# Mutating an antibody Fv against Cmr5

The target is Cmr5, a protein associated with type III-B CRISPR systems, here from a Blastocatellia bacterium.

Target sequence: MLTRSQKLAQLVYEKVSAHGDRSKDEKDKYGAMAQKLPVLVRTAGLAQAIAFLEAKSKSKGGEMNGHLLKDLSGVLGLSSEEFVRKCREVELIGYLRLTQDVLAALLWFKRFSVSVLEDK

Starting Fv: VH: EVKLVESGGGLVQPGGSRKLSCAASGFTFSSNFMAWVRQAPGKGPEWVAFIFDDDGATYYADTVTGRFTISRENAKNTLYLEMSSLRSEDTAMYYCARWFVIKGSGNYHYYWGQGTSVTVSS VL: DVVMTQTPLSLPVSLGDQASISCRSSQSILNENGNNNLHWYLQKPGQSPKLLIYKASNRFSGVPDRFSGSGSGTDFTLKISRVEAEDLGVYFCSQHGVLPLTFGGGTKLEIK

Computed backbone of the complex, before any changes:
């Protein structure tokens, strides 16, 4: 009935739309990272992109980056800790598969961040 | 002022096809998340399909997947719905809808056009 | 899918009366941040639906203060403190918190 991509969209929508009531500054931070990550995965690779997100989540003012990391991990069925570890540790075939799954999810995060969190 | 004007409806036999159009004005069409929503006689509305402003990705209701195609021509400020393999349960008023976010809330809502009627009857 | 159930189906009133319309969802639509993405629309005869109330209780721009919304979780109410002729039509609730987005079946506000 629903495609794999449409089921993923449902999961991501629920995560992103929950941030709609936050301040403009908070929503802008979440959205900016969500728009950045697909490109970063493609240009720097999954492990580097997720390490960057994790580092930003731990820096001063990084709370919304932390929410994005948690939301992305949750959509993939993982805790944030499990997800970050997998990105560092999985072997070649698993890494390629994980990269595809993450990019598919990140495209939905980007789409909904633009459509639901930005003022028009 | 925002205007959404649908056209292309009418009477069609089961199994037939129709292409609906929605002419948009009064806002920057290309930067707006757009939808089709339908309302069968005496019933509540049902969303049909979305098309995203970011990259033109689409998302369909289960009831129409594989039979309907949403598309847009940003240069013409026009939204389309191509419908095929029409069934009697597709009979409805079809509305073009603009989704917009109320400032500061992050919640989006439909702004609805006037509708165009599609009747699927043998 | 989240089912939205409206009552009553039809609400006959006299002008000047108070009117109350109920909307119930099949599951809580309270989001993680404590807000309800529940909206109310009015469809006047021969017109398309127009937004009245967003997030359960917030009036949209230009909506008179005789309209008020309340409720949370699964139970929501739209009230009109003094019905005017321009308020006649069909009222729909809608939830926008979970895909697919879903609507109530409508409540027709009409003159006795």
């Amino acid at each position: 009935m629903l495609t794999r991509s449409q089921k993923l969209a449902q999961l991501v929508y629920e995560k992103v739309s929950a941030h709609g009531d936050r301040s403009k500054d908070e929503k802008d931070k979440y959205g900016a990272m969500a728009q950045k990550l697909p490109v970063l995965v493609r240009t720097a690779g999954l492990a580097q992109a997720i390490a960057f997100l994790e580092a930003k989540s731990k820096s001063k003012g990084g709370e919304m980056n932390g929410h994005l990391l948690k939301d992305l991990s949750g959509v993939l069925g993982l805790s944030s800790e499990e997800f970050v570890r997998k990105c560092r540790e999985v072997e070649l075939i698993g890494y390629l598969r994980l990269t595809q799954d993450v990019l598919a999810a990140l495209l939905w995060f980007k789409r909904f961040s633009v459509s639901v969190l930005e003022d028009k | 002022e925002v205007k959404l004007v649908e056209s292309g409806g009418g009477l069609v036999q089961p199994g037939g096809s129709r292409k609906l159009s929605c002419a948009a004005s009064g806002f920057t069409f290309s930067s707006n998340f757009m939808a089709w929503v339908r309302q069968a006689p005496g019933k509540g509305p049902e969303w049909v399909a979305f098309i995203f402003d970011d990259d033109g990705a689409t998302y369909y209701a289960d009831t129409v997947t594989g039979r309907f195609t949403i598309s847009r021509e940003n240069a013409k400020n026009t939204l389309y719905l191509e419908m095929s393999s029409l069934r009697s349960e597709d009979t409805a008023m079809y509305y073009c809808a603009r989704w917009f976010v109320i400032k500061g809330s992050g919640n989006y809502h439909y702004y609805w056009g006037q509708g165009t009627s599609v009747t699927v009857s043998s | 899918d989240v089912v939205m159930t409206q009552t009553p189906l039809s609400l006959p009133v006299s002008l000047g009366d108070q009117a109350s319309i109920s909307c119930r969802s099949s599951q809580s639509i309270l989001n993680e941040n404590g807000n309800n993405n529940l909206h109310w629309y009015l469809q006047k005869p021969g017109q398309s639906p127009k937004l009245l109330i967003y997030k359960a209780s917030n009036r949209f721009s230009g909506v008179p203060d005789r309209f008020s919304g309340s409720g949370s979780g699964t139970d929501f109410t739209l009230k009109i403190s003094r019905v005017e002729a321009e308020d006649l039509g069909v009222y729909f609730c809608s939830q926008h918190g979970v895909l697919p987005l879903t609507f109530g079946g409508g409540t027709k506000l009409e003159i006795k």

The site is mostly helical, spanning Gln6 to Gly20 and Trp108 to Val116, with loop residues such as Asp21 and Lys120 at its edges. Antibody residues carry H: or L: for the heavy or light chain and are numbered sequentially along each; target residues have no prefix.

Every structure and effect on binding here is a computational prediction, not a measurement. Each mutant is built on and compared with the incumbent, the best design so far.

## H:F33W, H:V101L and H:N107G

H:Phe33 rests on Ser115 and H:Val101 on Val116, while H:Asn107 grazes Asp21 and Val116. The modelled interaction gets much weaker. With no reliable pose, the cause is unclear, though tryptophan may be too bulky beside Ser115.

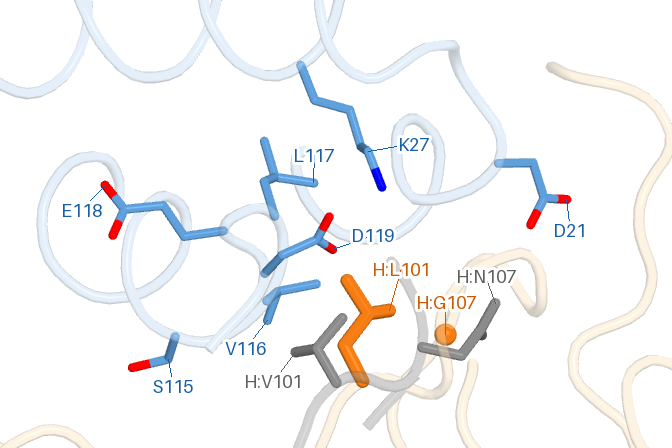
H:V101L and H:N107G near Asp21 and Val116, with old side chains gray, new ones orange and target residues blue. Each close-up shows one of several predicted models, with close polar atoms joined by dashes; the discussion ignores those that don't recur across predictions.

## H:Y108V and L:L101F

H:Tyr108 hydrogen-bonds to Tyr13 and lies against it and Val116; L:Leu101 only brushes Tyr13. This mutant comes out ahead in the prediction and becomes the incumbent. H:Val108 keeps the Val116 contact, L:Phe101 meets Tyr13, and H:Trp99 gains Phe112. The light chain's new ring may replace the packing the heavy chain gives up.

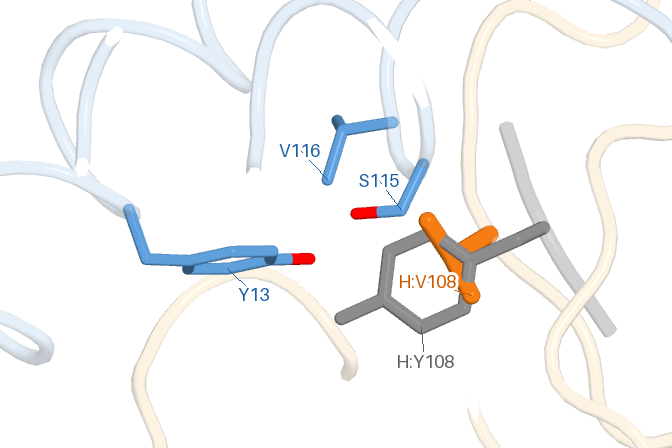
H:Y108V with Tyr13, Ser115 and Val116.

## H:F33L, L:H96D and L:G97R

H:Phe33 now lacks a steady contact, L:His96 makes a backbone hydrogen bond to Tyr13, and L:Gly97 skims Tyr13, Glu14 and Ser17. The modelled interaction gets stronger, and all three mutations are kept. H:Leu33 sits on Ser115, L:Asp96 preserves the backbone bond, and L:Arg97 bonds to the Glu14 backbone. H:Ser31 and H:Asp53 also engage Lys120, so the gain may be spread across the interface.

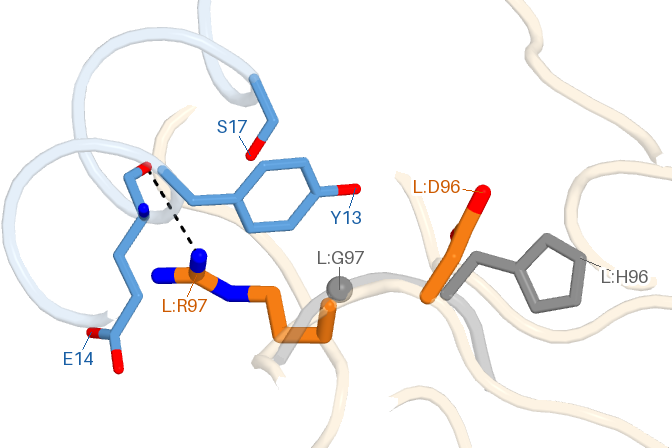
L:G97R and L:H96D beside Tyr13, Glu14 and Ser17.

## H:A57S, H:Y59V and L:L99I

H:Ala57 touches Arg111, and H:Tyr59 covers Gln6 and Ala9. L:Leu99 lies on Gln10 and Tyr13, its backbone bonded to Gln10. The mutant falls far behind in the prediction and has no dependable pose. Shrinking the tyrosine and reshaping the leucine plausibly loosen two holds on the same helix.

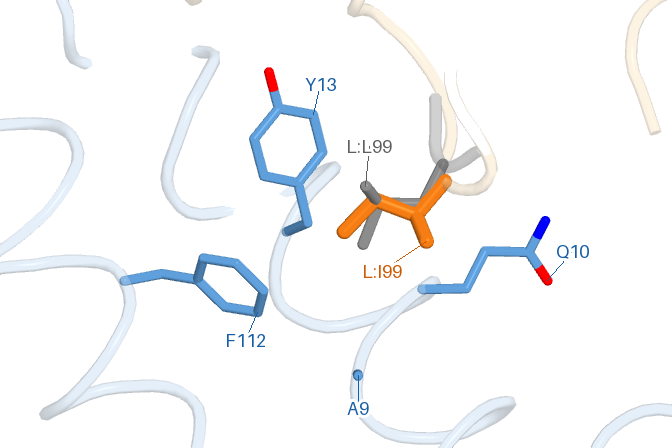
L:L99I among Ala9, Gln10, Tyr13 and Phe112.

## H:D53P, H:V101K and L:R97K

H:Asp53 forms a salt bridge with Lys120, H:Val101 grazes the stretch around Val116, and L:Arg97 bonds to the Glu14 backbone. The prediction is about level, so the incumbent stays. H:Lys101 gains backbone bonds and a bridge to Asp119 but approaches the like-charged Lys27, while L:Lys97 pairs with Glu14. These gains seem to offset the lost bridges from H:53 to Lys120 and H:Asp54 to Lys110.

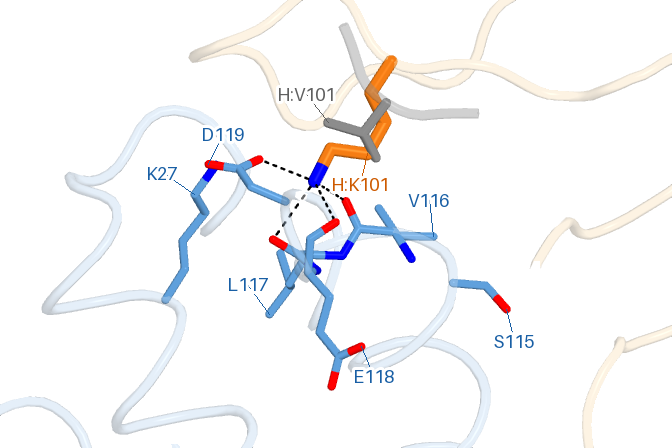
H:V101K with Lys27, Val116 and Asp119.

## H:L33N, H:D54W and L:D96L

H:Leu33 contacts Ser115, and the L:Asp96 backbone bonds to Tyr13. H:Asp54 lies along Lys110, Arg111 and Val114, bridging to Lys110. The modelled interaction gets weaker. H:Asn33 hydrogen-bonds to Ser115 and L:Leu96 retains the backbone bond, but H:Trp54 offers the basic pair packing without a countercharge, a possible source of the loss.

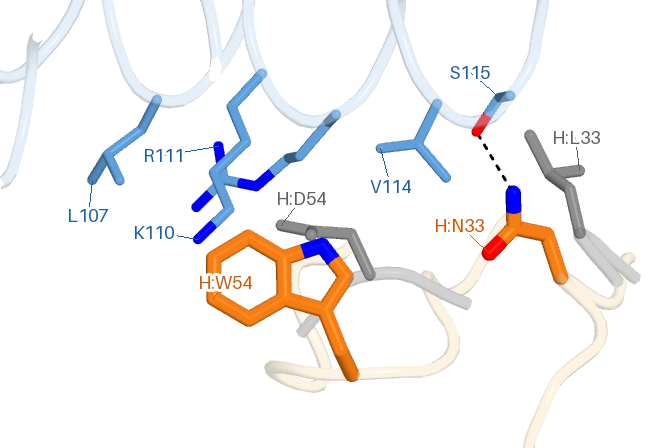
H:D54W and H:L33N near Lys110, Arg111 and Ser115.

## H:D54W, H:V101M and L:R97N

The starting contacts are H:Asp54's bridge to Lys110, H:Val101's light touch around Val116 and L:Arg97's bond to Glu14. Here the prediction puts the mutant far behind. H:Trp54 reaches Leu107 and H:Met101 settles on Val116, but the bridge is gone and L:Asn97 makes no hydrogen bond. Extra hydrophobic contact apparently does not repay those polar losses.

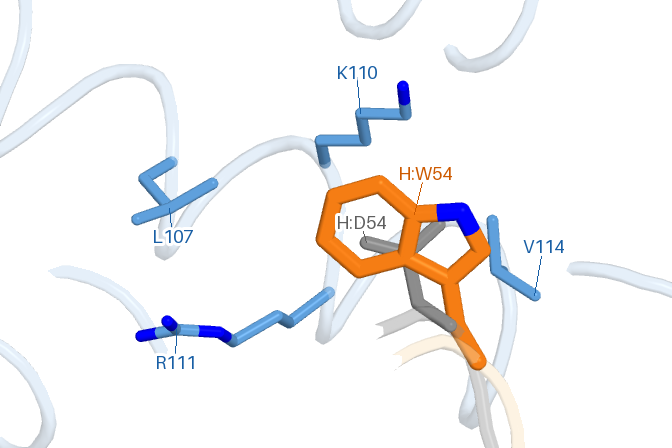
H:D54W against Leu107, Lys110, Arg111 and Val114.

## H:F52V, H:F100Y and L:L99S

H:Phe52 nestles among Trp108, Arg111 and Phe112, H:Phe100 has no steady contact, and L:Leu99 covers Gln10 and Tyr13. A much weaker modelled interaction results, without a trustworthy pose. Shortening two central hydrophobic side chains probably hollows out the interface, though their shares cannot be separated.

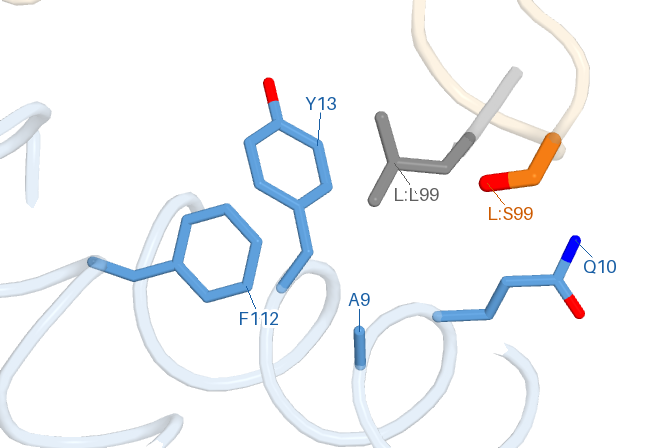
L:L99S laid onto the earlier design's pose, with Ala9, Gln10, Tyr13 and Phe112.

## H:N32Y, H:D53E and H:D54E

H:Asn32 hardly reaches Lys120, while H:Asp53 and H:Asp54 bridge to Lys120 and Lys110 respectively. The mutant comes out ahead in the prediction and takes over as incumbent. Both bridges survive, H:Tyr32 leans on Lys120, and H:Glu53 adds packing on Val114 and Ser115 and a hydrogen bond to Ser115. The longer acids likely add reach without sacrificing charge, although L:Arg97 loses its bond to Glu14.

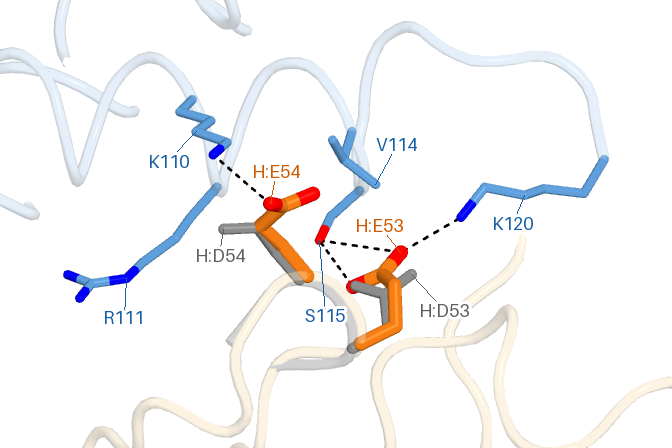
H:D54E and H:D53E with Lys110, Val114, Ser115 and Lys120.

## H:G104I and L:E32Q

H:Gly104 and L:Glu32 only skim Asp21 and Ala18, respectively. The modelled interaction is essentially unchanged, and neither mutation is kept. H:Ile104 stays peripheral and L:Gln32 settles on Ala18. A new bridge from H:Lys103 to Asp119 may be balanced by H:Tyr59 leaving Ala9.

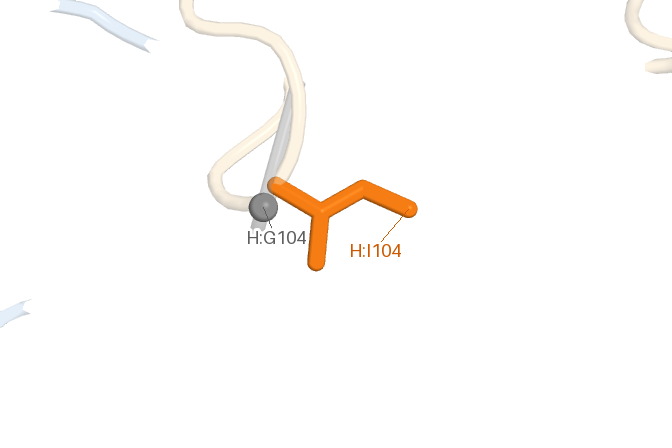
H:G104I, with no target residue close enough to draw.

## H:V101L, H:S105Q and L:E32S

All three original residues are marginal: H:Val101 near Ser115 and Val116, H:Ser105 near Gly20 and Asp21, and L:Glu32 near Ala18. The prediction is a draw, leaving the incumbent in place. H:Leu101 packs on Val116 and the others remain glancing. Since leucine is tolerated here, it seems an unlikely sole cause of the first mutant's collapse.

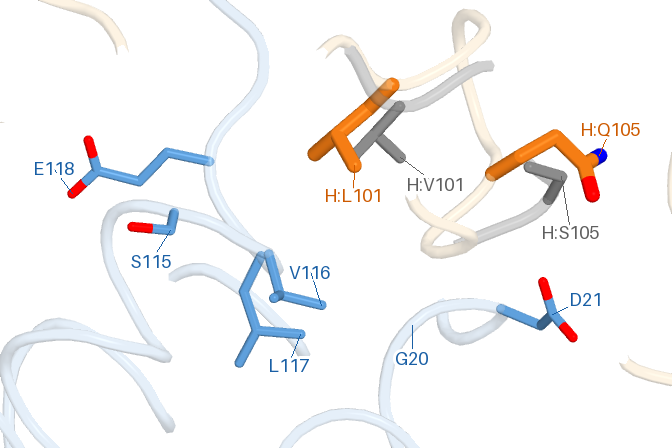
H:V101L and H:S105Q near Gly20, Asp21 and Val116.

## H:V101L, L:E32S and L:N37R

H:Val101 and L:Glu32 make the same faint contacts, and L:Asn37 has no steady one. This mutant runs about level in the prediction and is set aside. The new side chains only graze the target, L:Arg37 at Tyr13. Gains elsewhere, including a bridge from L:Arg97 to Glu14, may cancel packing lost by H:Trp99 and L:Val98.

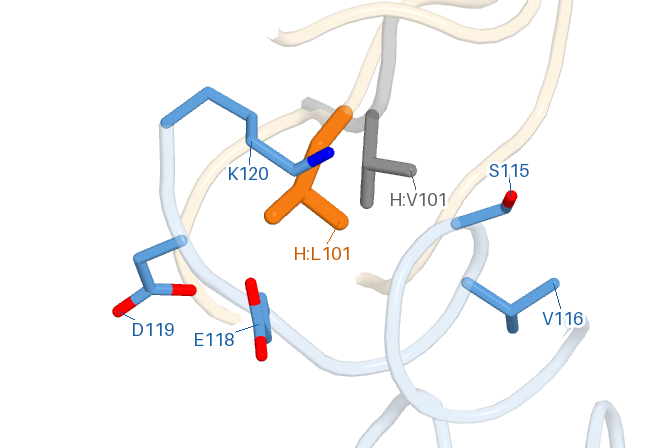
H:V101L beside Val116, Glu118 and Lys120.

## H:S105Q and H:V108L

H:Ser105 brushes Gly20 and Asp21, and H:Val108 brushes Tyr13 and Val116. The modelled interaction holds steady, as does the incumbent. H:Leu108 reaches Val116 while H:Trp99 leaves Ser115, which looks like an even trade; H:Gln105 remains marginal.

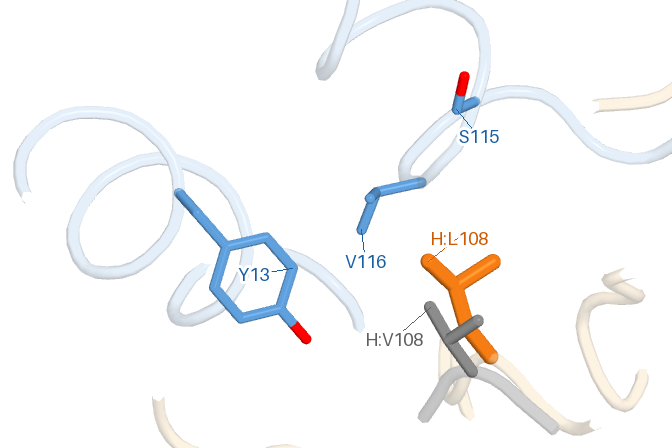
H:V108L with Tyr13, Ser115 and Val116.

## H:D55T and H:V108A

H:Asp55 lies against Arg111 and forms a salt bridge with it, while H:Val108 lightly touches Tyr13 and Val116. The mutant comes out behind in the prediction. H:Thr55 scarcely reaches Arg111, H:Ala108 has no steady contact, and H:Glu54 loses Lys110. Losing two neighbouring salt bridges is the likeliest explanation.

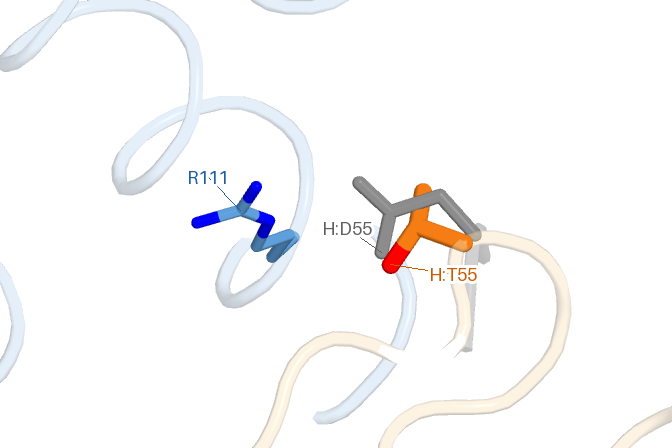
H:D55T beside Arg111.

## H:E54I and L:L99Y

H:Glu54 bridges to Lys110 and contacts Arg111 and Val114; L:Leu99 fits against Gln10, Tyr13 and Phe112. The modelled interaction weakens. H:Ile54 keeps the packing but cannot form the bridge, and L:Tyr99 loses Phe112. Either change could be responsible.

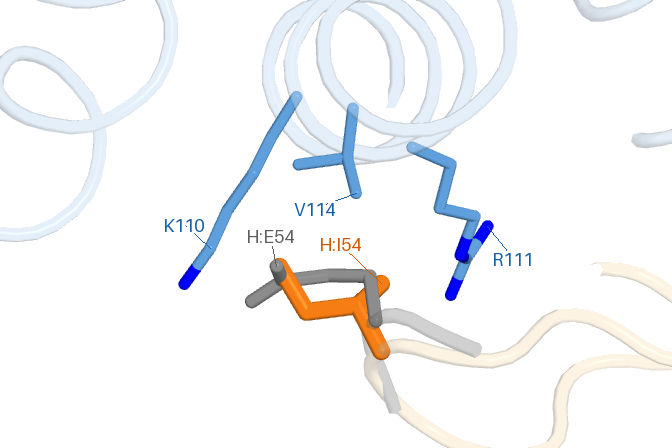
H:E54I with Lys110, Arg111 and Val114.

## H:D55E, H:G104P and L:L99W

H:Asp55 pairs with Arg111, H:Gly104 skims Asp21, and L:Leu99 contacts Gln10, Tyr13 and Phe112. In the prediction, this mutant ends up far behind. H:Glu55 has no steady contact despite its charge, H:Pro104 grazes Lys27, and H:Glu54 loses packing. L:Trp99 adds Ala9, but its bulk may displace the Fv, or the longer acid may simply miss Arg111.

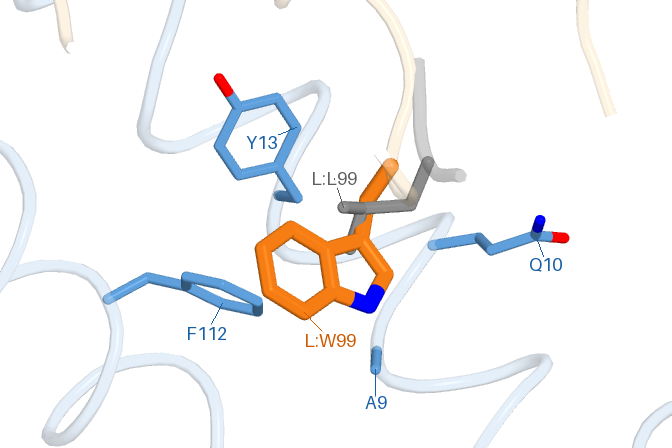
L:L99W among Ala9, Gln10, Tyr13 and Phe112.

## The final design

The best design carries H:N32Y, H:F33L, H:D53E, H:D54E, H:Y108V, L:H96D, L:G97R and L:L101F. Its modelled interaction is much stronger than the starting Fv's, and its interface is confidently predicted.

Final sequence: VH: EVKLVESGGGLVQPGGSRKLSCAASGFTFSSYLMAWVRQAPGKGPEWVAFIFEEDGATYYADTVTGRFTISRENAKNTLYLEMSSLRSEDTAMYYCARWFVIKGSGNVHYYWGQGTSVTVSS VL: DVVMTQTPLSLPVSLGDQASISCRSSQSILNENGNNNLHWYLQKPGQSPKLLIYKASNRFSGVPDRFSGSGSGTDFTLKISRVEAEDLGVYFCSQDRVLPFTFGGGTKLEIK

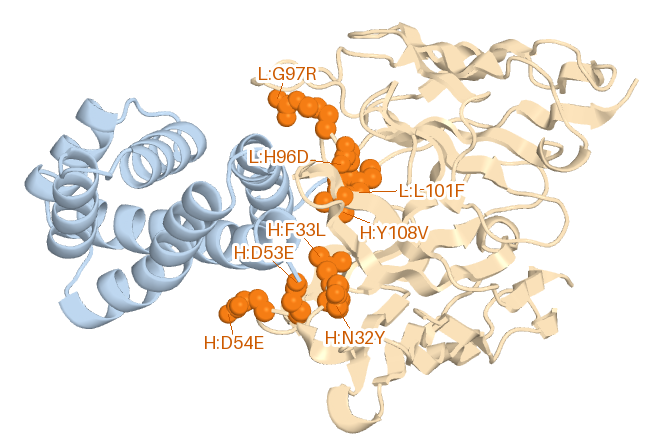
The whole final complex, with the target pale blue, the binder pale orange and side chains that differ from the start as orange spheres.

## What Cmr5 wants from a binder

Mutations always came in groups, so these preferences are inferences. The predictions favor an acidic CDR-H2 facing the basic patch: glutamate at H:53 for Lys120, glutamate at H:54 for Lys110, and aspartate at H:55 for Arg111. Tyrosine at H:32 and leucine at H:33 add packing on Lys120 and Ser115.

They also favor well-fitted hydrophobic side chains across the helices: H:Phe52 on Trp108 and Phe112, H:Tyr59 on Gln6 and Ala9, L:Leu99 on Gln10, Tyr13 and Phe112, and L:Phe101 on Tyr13. L:Asn33 and L:Asn35, never varied, hydrogen-bond to Asp21 at the rim.

The predictions argue against removing the acid at H:54, replacing H:Asp55 or L:Leu99, and shrinking H:Phe52 or H:Tyr59, since every mutant that does so falls behind. Peripheral positions such as H:101, H:105 and L:32 can tolerate change but show no predicted gain.